# Refining a two-helix minibinder against Protein GrpE

The surface in question is a stretch of long helices on Protein GrpE, where nonpolar side chains are interspersed with charged and polar ones. The binder is a 63-residue minibinder that lays two helices of its own across that surface. Everything reported here, both the structures and the verdicts on binding, was calculated by computer, and nothing was measured in a laboratory.

Target, Protein GrpE: MQEQTQQSEEMINEENSAGEEAVENDATPTEGVDTQTTEEDAEAELDPWEALEIEAAKWKDQAIRTAAELDNFRKRMTREKLDAVRYGNQRLLEELLPVLDNFEMGMQAAAQEKGSMLYMGMDMVHKQIGEFFTTQNVTEIPTTVGGDFDPNLHDAISQEPSSEIEDGKIIRIVRKGYQIGDRLLRPSNVTVAQSAESSESSENQPQPENE

Starting binder: SRAAGMSLAEKEARIAELEVELKALKALMAKYEGATDKEDQDRILMPIMERLATYMEMFDLLQ

Structure prediction before any mutation:
């Protein structure tokens, strides 16, 4: 491989390079290794002005490369900033939802005395939450008793027999779901109906007499 | 908006403040759930209302 390493090579072995001593009689066919000789000879063959132009071009290329690296770093930092804010905002909203659930349960209990100062204060805060959600583009997932179950919006946490609700429809909303814009914050938790007479999935022997 | 112009460090600090406030809200709500006396429940709900309002205001400033 070319890694030498250590080796290798040449750049190092010339510390004695400076052979400082009898350098004049180089007559050397060092041309075989040309790499070192070529570099020194190239600079010696160039007038000082051309050597400066080569050096200036080198620093120009370095500056361009460094500027590109800085620009790439800046773009990456901006993207990381946007990601951090987005994840933080969404997590903060998601974790607020269980607090809201309990707050609403407390409101229901206090609703027995709607004239009380406690209920009036809770009602005012609840309206503030509604305005806050509107500002944040947060909306409640549409979920209705007797409505269709949508696995993209709802999470069926249990099934119960029901004679009033068609199999697979929603019997009850256990917990409200929410979305932010088009993205899901959490699904609605629902109970879905299972037919009490759905022995079709097991076997159907009693019906043969019906011919 | 002014919140949209905040530096990354400022936004991270605000998120950390909101996380602390959310933890306090959750702790108060847990006390509310565990309370069996209506007078105690009502007393716990008052600071919950105040902290919810504060939380929403702090969140709006982040945006």
């Amino acid at each position: 491989m070319q890694e030498q390493t250590q080796q290798s090579e040449e750049m190092i072995n010339e510390e004695n390079s400076a052979g400082e001593e009898a350098v004049e009689n180089d007559a050397t066919p060092t041309e075989g290794v040309d790499t070192q000789t070529t570099e020194e000879d190239a600079e010696a063959e160039l007038d000082p002005w051309e050597a400066l132009e080569i050096e200036a071009a080198k620093w120009k290329d370095q500056a361009i490369r460094t500027a590109a690296e800085l620009d790439n770093f800046r773009k990456r930092m901006t993207r990381e900033k946007l990601d951090a804010v987005r994840y933080g905002n969404q997590r903060l909203l998601e974790e607020l939802l269980p607090v809201l659930d309990n707050f609403e349960m407390g409101m229901q209990a206090a609703a027995q005395e709607k004239g009380s100062m406690l209920y009036m204060g809770m009602d005012m805060v609840h309206k503030q939450i509604g305005e806050f959600f509107t500002t944040q583009n947060v909306t409640e997932i549409p979920t209705t008793v007797g409505g269709d179950f949508d696995p993209n919006l709802h999470d069926a946490i249990s099934q119960e027999p029901s004679s009033e609700i068609e199999d697979g429809k929603i019997i009850r909303i256990v917990r409200k779901g929410y979305q932010i814009g088009d993205r899901l914050l959490r699904p609605s938790n629902v109970t879905v109906a299972q037919s009490a007479e759905s022995s079709e999935s097991s076997e159907n022997q009693p019906q043969p007499e019906n011919e | 908006s002014r919140a949209a112009g905040m530096s990354l460090a400022e936004k991270e600090a605000r998120i950390a403040e909101l996380e602390v406030e959310l933890k306090a809200l959750k702790a108060l709500m847990a006390k509310y759930e565990g309370a069996t006396d209506k007078e105690d429940q009502d007393r716990i709900l008052m600071p919950i209302m105040e902290r919810l309002a504060t939380y929403m205001e702090m969140f709006d400033l982040l945006q």

Helix 1 of the binder runs along one part of the site. Its L8, K11, I15, L18, L22 and M29 meet target residues from K81 to F103, and its Y32 reaches G106. Two charged pairs flank this strip: binder E19 with target R91, and binder K26 with target E95. Helix 2 covers much of the rest. Its D42, L45, M49, L52, M56 and F59 sit against a largely nonpolar run that includes target L118, M122, V125, I129 and F132, and its Y55 hydrogen-bonds to the backbone of target L92.

Each candidate below is compared with the running best, which at first is the starting design. A useful exercise is to guess each outcome from the heading before reading on.

## E19→H + D42→Y + L45→Q

The first candidate changed one residue on helix 1 and two on helix 2. Against the target, the E19→H + D42→Y + L45→Q form was predicted to perform far worse than the running best, so the starting design was kept.

In the running best, binder E19 formed a salt bridge with target R91. H19 gave that up and rested on target L92 instead. On helix 2, Y42 still touched target L118, as D42 had, and Q45 still met target L118 and M122. Elsewhere, binder K26 lost its contact with target E95, and E33 lost its packing against target N102. One likely contributor was the loss of the charge pairing at R91, though polar glutamine facing nonpolar L118 and M122 may also have cost something. The three substitutions came together, so their shares cannot be separated.

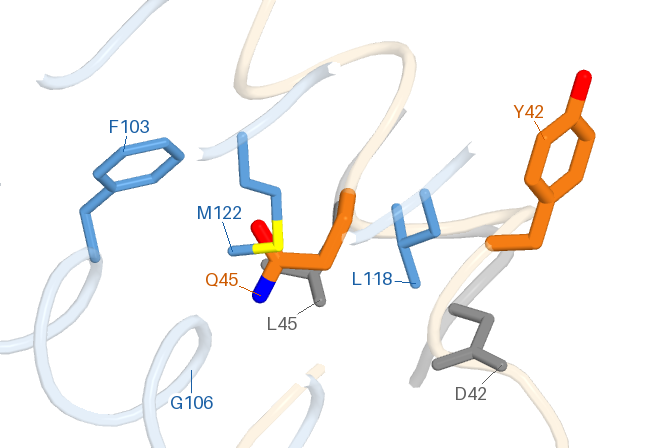
Binder substitutions L45→Q and D42→Y near target F103, G106, L118 and M122, with the old side chains in gray, the new ones in orange and the target's residues in blue. Only one of the repeated predictions is pictured each time, with dashes for its possible hydrogen bonds; the text counts only contacts that most of the models share.

## E19→Q + A53→S + M56→T

This candidate revisited position 19 and changed two neighboring positions on helix 2. With E19→Q + A53→S + M56→T, binding to the target dropped sharply, per the model. The starting design remained the running best.

Q19 lost the salt bridge to target R91 and made only slight contact with target L92. S53 gained hydrogen bonds to target Q128, through both its backbone and its side chain, where A53 had done little more than graze that residue. M56 had lain across target Q128, I129 and F132, whereas T56 kept only F132 and added a hydrogen bond to Q128. The shorter threonine probably covered less of the nonpolar surface than methionine did, and the new hydrogen bonds evidently did not make up for the candidate's losses. No single substitution can be held responsible.

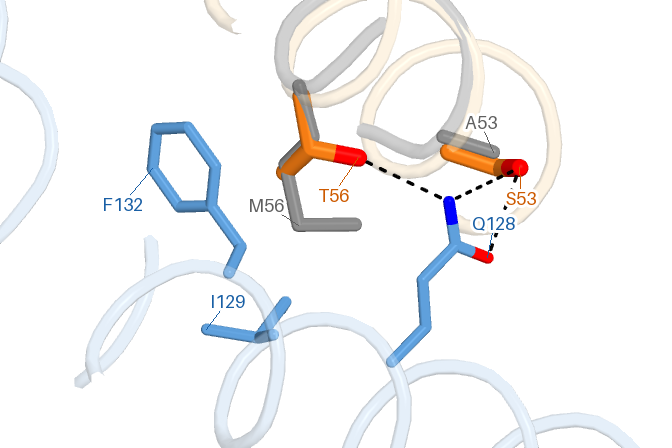
Binder substitutions M56→T and A53→S beside target Q128, I129 and F132.

## M49→T + A53→S + Q63→K

Here A53→S returned in different company, with a change in the middle of helix 2 and another at the binder's last residue. For the M49→T + A53→S + Q63→K variant, predicted binding to the target probably persisted unchanged. With no gain to carry forward, the starting design stayed in place.

M49 had touched target F103, G121, M122 and V125. The smaller T49 kept all of these except G121. S53 again hydrogen-bonded to target Q128, and K63 came only marginally near target T135, where Q63 had made no lasting contact. Nearby, binder L45 gained target G106 and M46 gained target L118. Those additions may have offset the smaller side chain at 49. Since A53→S was tolerated in this set, it seems less likely to have been the main problem in the previous candidate, although its effect could depend on its companions.

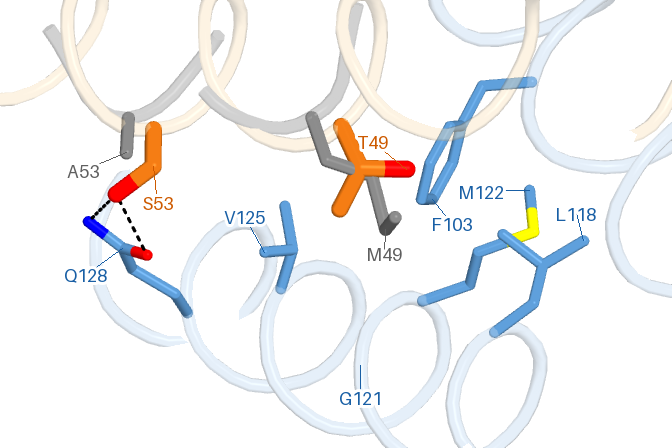
Binder substitutions M49→T and A53→S among target F103, L118, G121, M122, V125 and Q128.

## L8→P

This was a single substitution near the start of helix 1. Curator note — with L8→P in place, the binder plausibly bound the target worse, as modelled. The starting design was retained.

L8 had rested against target K81, its nonpolar side chain lying along the lysine. P8 made no lasting contact with the target. Proline also fits poorly within most helices, because its backbone nitrogen has no hydrogen to offer, so both the lost contact and some strain in the helix may have counted. Because nothing else was changed, the predicted loss belongs to this substitution.

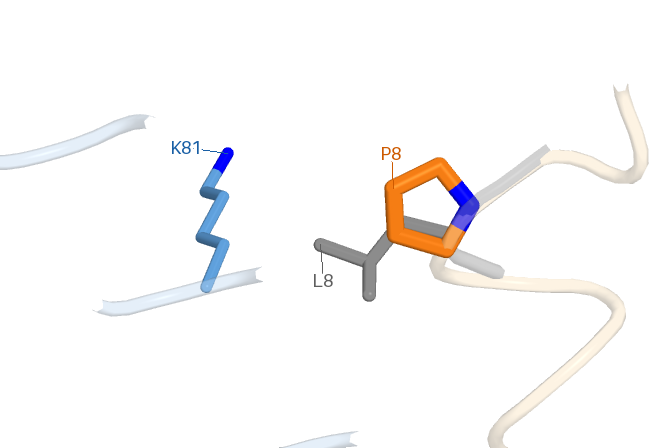
Binder substitution L8→P beside target K81.

## E19→L + L22→I + E33→P

All three of these changes fell on helix 1. Against the target, the E19→L + L22→I + E33→P form was predicted to perform worse than the running best, and it was not carried forward.

L19 replaced the salt bridge to target R91 with nonpolar contact against R91 and L92. I22 kept the same partners as L22, target E95 and L96. E33 had both hydrogen-bonded to target N102 and lain against it, while P33 had no steady contact at all. Binder L52 gained target V99 and Y55 gained L92, but M29 lost V99 and D42 lost L118. The loss of two polar interactions, at R91 and N102, probably outweighed the added nonpolar contact, though the set does not show which change mattered most.

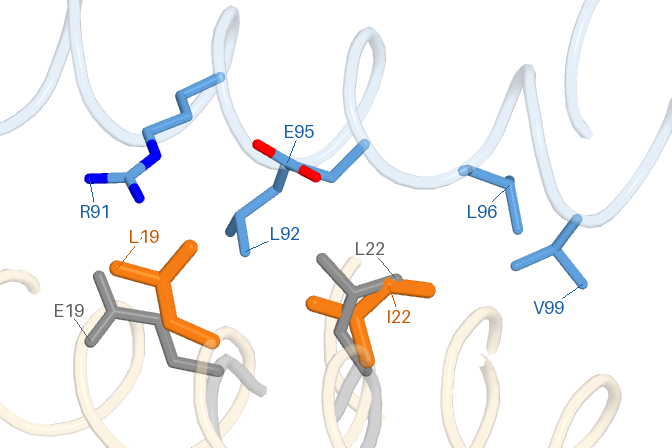
Binder substitutions L22→I and E19→L near target R91, L92, E95, L96 and V99.

## L25→M

Position 25 lies on helix 1, where L25 made only light contact with target V99. With L25→M, binding to the target dropped, per the model, and the starting design held its place.

The local picture looked favorable, since M25 settled more firmly against target V99. Elsewhere, however, the salt bridge between binder E19 and target R91 disappeared. That loss may be part of the cost, but the contacts do not fully explain the result. The candidate is a reminder that a new contact at the substituted position need not mean better predicted binding overall.

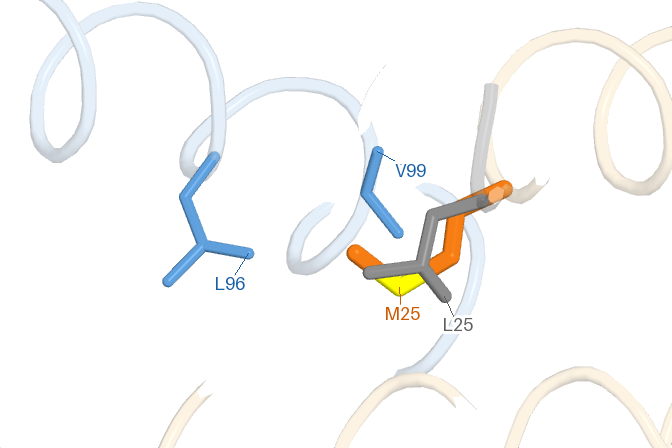
Binder substitution L25→M beside target L96 and V99.

## I15→V + L22→A + L52→F

This candidate trimmed two nonpolar side chains on helix 1 and enlarged one on helix 2. For the I15→V + L22→A + L52→F variant, predicted binding to the target probably deteriorated. The starting design was still the one to beat.

The binder also settled in a different pose, so contacts cannot be compared strictly position by position. I15 had met target V85, G88 and L92, while V15 touched K81. L22 had covered target E95 and L96, while A22 reached nothing steadily. L52 had sat against target F103 and V125, while F52 lay on L93 and L96. Smaller side chains on helix 1 probably gave it a weaker hold on the nonpolar strip, but the shift in pose prevents any finer attribution.

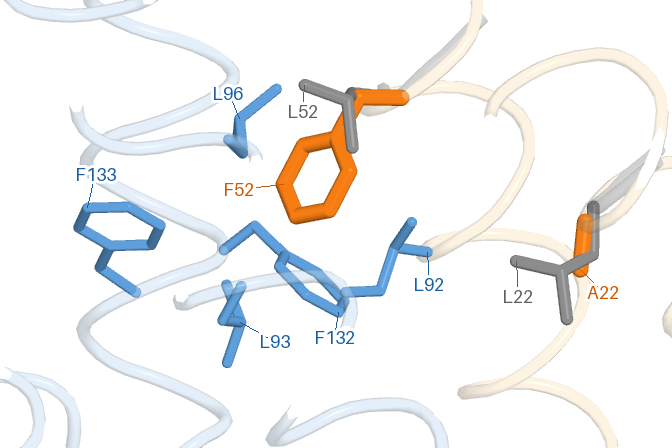
Binder substitutions L52→F and L22→A near target L92, L93, L96, F132 and F133, with the old binder laid onto the new pose.

## E12→L

E12 sits on helix 1 and had no steady contact with the target. Curator note — with E12→L in place, the binder plausibly bound the target better, as modelled. This version became the running best.

L12 lay against target A84 and V85. A nonpolar leucine suits these two small nonpolar residues better than a charged glutamate, which probably explains the gain. Binder Y55 also picked up contact with target L92, while M29 lost V99. As a lone substitution, E12→L can be credited with the predicted improvement.

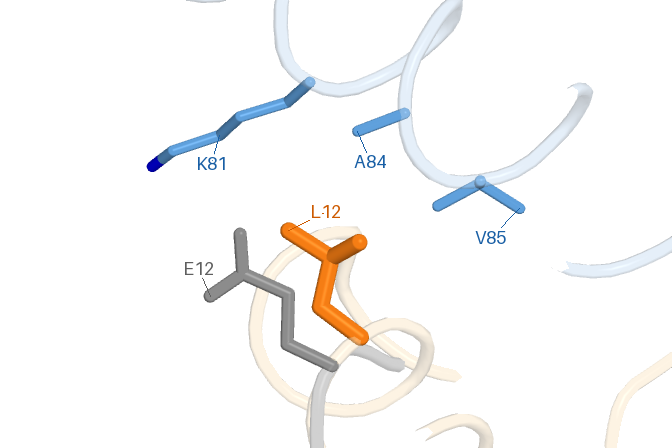
Binder substitution E12→L near target K81, A84 and V85.

## M29→F + A53→Q + Y55→F

Building on L12, this candidate changed one residue on helix 1 and two on helix 2. Against the target, the M29→F + A53→Q + Y55→F form was predicted to perform better than the running best. All three substitutions were carried forward.

M29 had touched target N102 and F103, and F29 covered both and V99 as well. Q53 lay against target V125 and hydrogen-bonded to Q128, where A53 had made only slight contact. F55 kept Y55's packing against target L92 and L96 but lost its hydrogen bond to the backbone of L92. Binder E19 and L22 each gained L92, while K26 lost E95 and E33 lost its hydrogen bond to N102. The broader aromatic contact at 29 and the new polar contact at 53 may both have helped, but the gain belongs to the set.

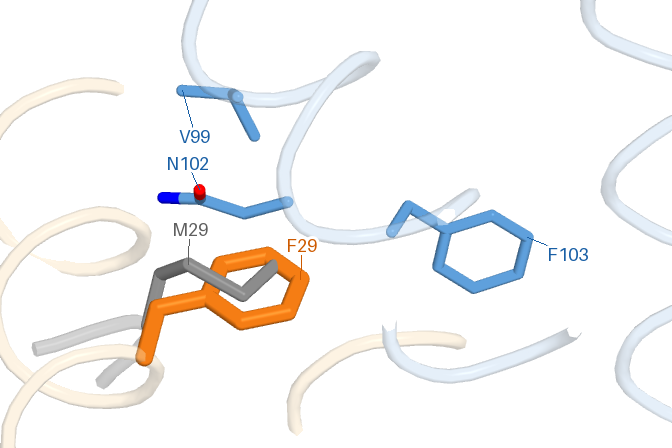
Binder substitution M29→F beside target V99, N102 and F103.

## L22→F

In the running best, L22 on helix 1 touched target L92, E95 and L96. With L22→F, binding to the target dropped sharply, per the model, so the running best was unchanged.

F22 kept E95 and L96, gained V99 and lost L92. The listed contacts were merely exchanged, which does not account for so large a drop. The bulkier ring may simply fit less well in the space that leucine filled. This was a single substitution, so the predicted loss can be assigned to it.

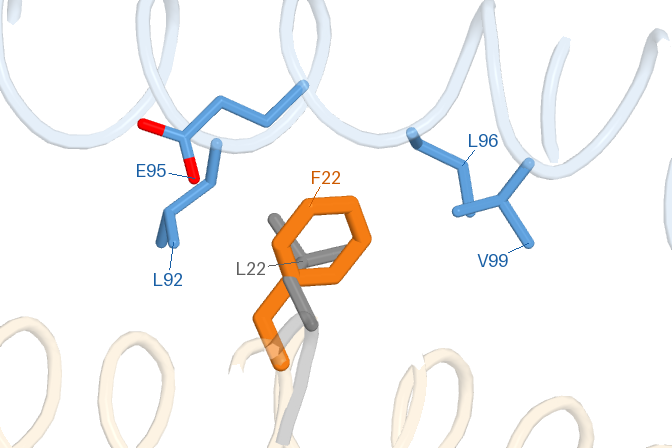
Binder substitution L22→F among target L92, E95, L96 and V99.

## L8→G + K11→R + Y32→R

This candidate altered both ends of helix 1. For the L8→G + K11→R + Y32→R variant, predicted binding to the target probably deteriorated by a wide margin. The running best stood.

Before the change, L8 rested on target T78, K81 and L82, K11 on V85, and Y32 on G106. The model could not place the new version reliably, so no contacts can be read for G8, R11 or R32. Glycine has no side chain to replace leucine's nonpolar contact, which probably contributed. The separate effects of the two arginines remain unknown.

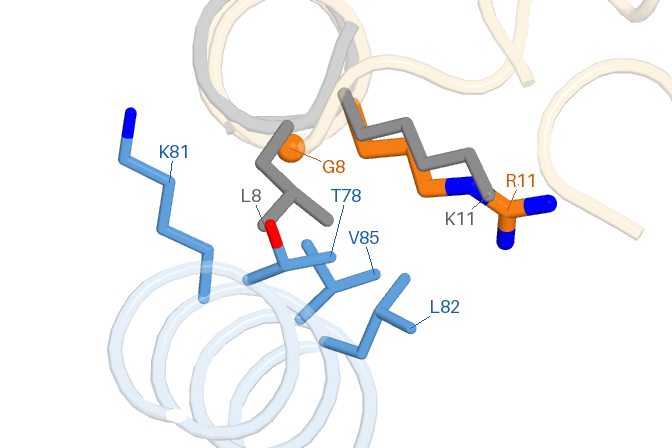
Binder substitutions L8→G and K11→R near target T78, K81, L82 and V85.

## F29→W

Position 29, now phenylalanine, was tested with a larger aromatic residue. Curator note — with F29→W in place, the binder plausibly bound the target about the same, as modelled. F29 was kept in the running best.

F29 touched target V99, N102 and F103, and W29 kept N102 and F103 but not V99. Both side chains are large and aromatic, which may be why one could stand in for the other despite the lost contact.

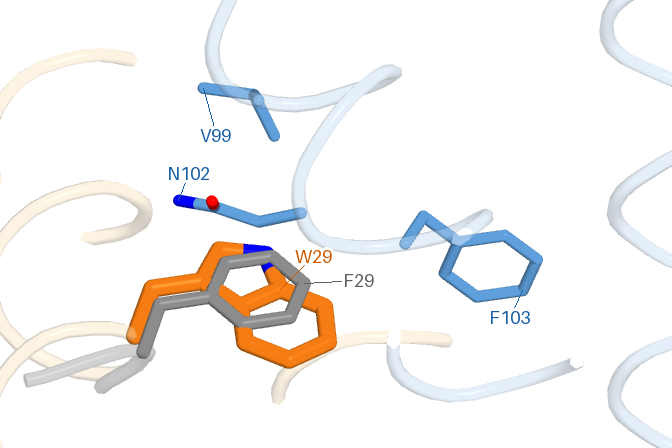
Binder substitution F29→W beside target V99, N102 and F103.

## L18→M + L25→H + Q63→Y

Two leucines on helix 1 and the binder's last residue changed together. Against the target, the L18→M + L25→H + Q63→Y form was predicted to perform worse than the running best, which was left as it was.

M18 still lay against target L92, and H25 still touched V99. Q63 had hydrogen-bonded to target N89, while Y63 packed against it instead. Binder L8 also gained V85. With most partners retained, the contacts offer no clear explanation. Placing a more polar histidine against nonpolar V99 may have been unfavorable, but this set cannot isolate that effect.

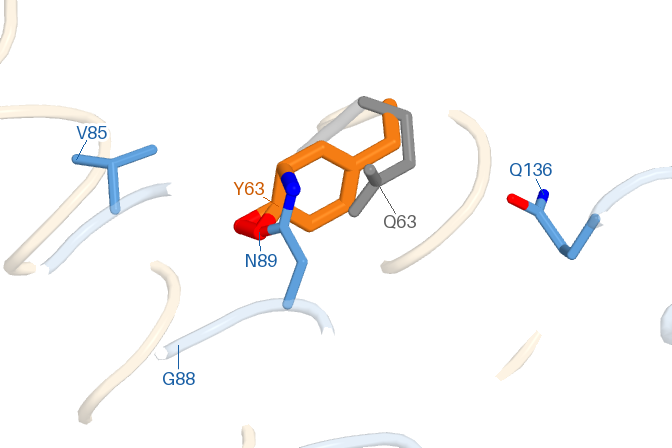
Binder substitution Q63→Y near target V85, G88, N89 and Q136.

## K11→Y + F29→W + D60→A

Tryptophan returned at position 29, joined by changes on both helices. With K11→Y + F29→W + D60→A, binding to the target held steady, per the model. The running best did not change.

Y11 kept K11's contact with target V85 and added hydrogen bonds to N89 and to the backbones of V85 and N89. W29 again kept N102 and F103 without V99. A60 lost D60's packing against target F132 and its hydrogen bond to Q136, though binder Q63 now hydrogen-bonded to Q136. L8 let go of K81 and L82, and L12 let go of A84. The new polar contacts may have balanced these losses, leaving no net change.

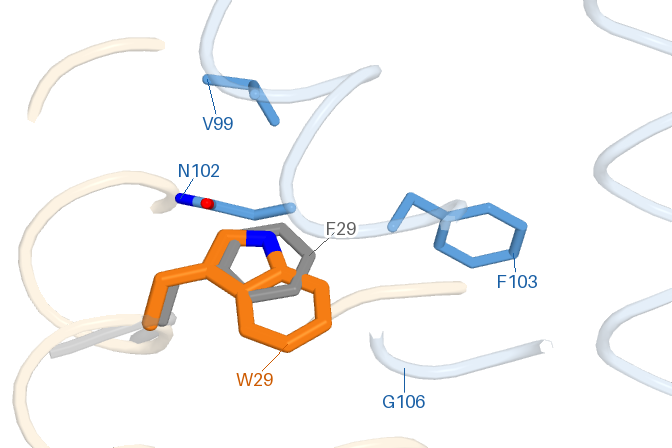
Binder substitution F29→W near target V99, N102, F103 and G106.

## L22→W + K26→Y + Q63→S

The last candidate put two large aromatics on helix 1 and shortened the final residue. For the L22→W + K26→Y + Q63→S variant, predicted binding to the target probably deteriorated greatly, and the running best was kept.

L22 had touched target L92, E95 and L96, K26 had touched V99, and Q63 had hydrogen-bonded to N89. The modelled placement of the new version was too uncertain to show what replaced those contacts. Tryptophan is much larger than leucine, and crowding at position 22 is a plausible part of the problem, though the other two changes may have added to it.

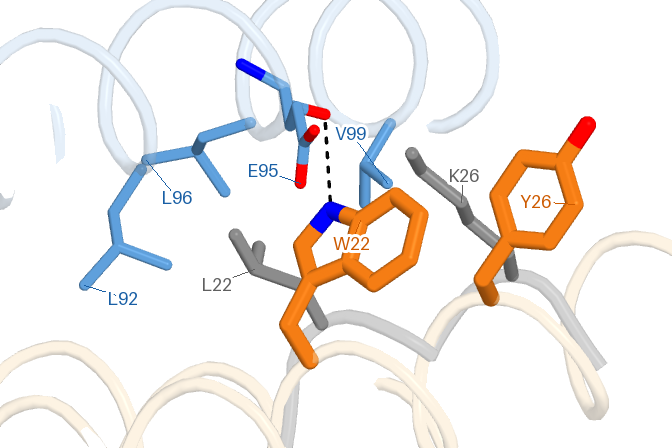
Binder substitutions L22→W and K26→Y near target L92, E95, L96 and V99.

## The final design

The best design overall was the one carrying E12→L, M29→F, A53→Q and Y55→F. It was predicted to bind far better than the starting design, with a confidently modelled interface.

Final binder: SRAAGMSLAEKLARIAELEVELKALKALFAKYEGATDKEDQDRILMPIMERLQTFMEMFDLLQ

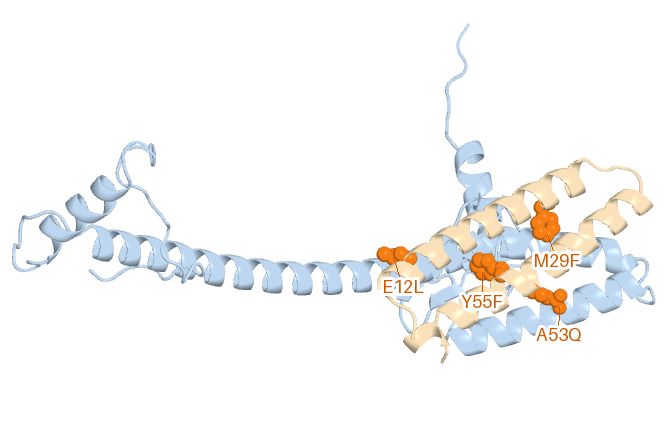
The whole final complex, with the target in pale blue, the binder in pale orange and the side chains that differ from the start shown as orange spheres.

## What this target wants from a binder

The predictions favor a nonpolar face on helix 1. Leucine at 12, against target A84 and V85, has the clearest support, because it was tested alone. Leucine at 8 also looks valuable: proline alone weakened predicted binding, and glycine appeared in a set that fared far worse.

Position 22, facing target L92, E95 and L96, seems to call for leucine itself. Phenylalanine alone was strongly unfavorable, and isoleucine, alanine and tryptophan each appeared in losing sets. Leucine is also the safer choice at 25, where methionine alone did worse and histidine belonged to a losing set. At 29, near target N102 and F103, a large aromatic is favored, with phenylalanine and tryptophan roughly interchangeable.

On helix 2, the modelled interface relies on L45, M49, L52, F55, M56 and F59 to cover nonpolar target residues such as L92, M122, V125 and F132. The evidence for individual positions is thinner here. Threonine at 49 was tolerated in one set, while threonine at 56 belonged to a set that fared far worse. Glutamine at 53, which reaches target Q128, and phenylalanine at 55 were both part of an improvement, but neither was tested alone.

Glutamate at 19 is worth keeping. Histidine, glutamine and leucine there all came in losing sets, although the final model shows E19 against target L92 rather than in a salt bridge with R91. Positions 11 and 60 look more forgiving, since tyrosine and alanine there were tolerated together.

The predictions advise against proline at position 8, and against oversized aromatics at position 22. They also caution against judging a substitution by its new contacts alone: methionine at 25 and phenylalanine at 22 both gained contact with target V99, yet both were predicted to weaken binding.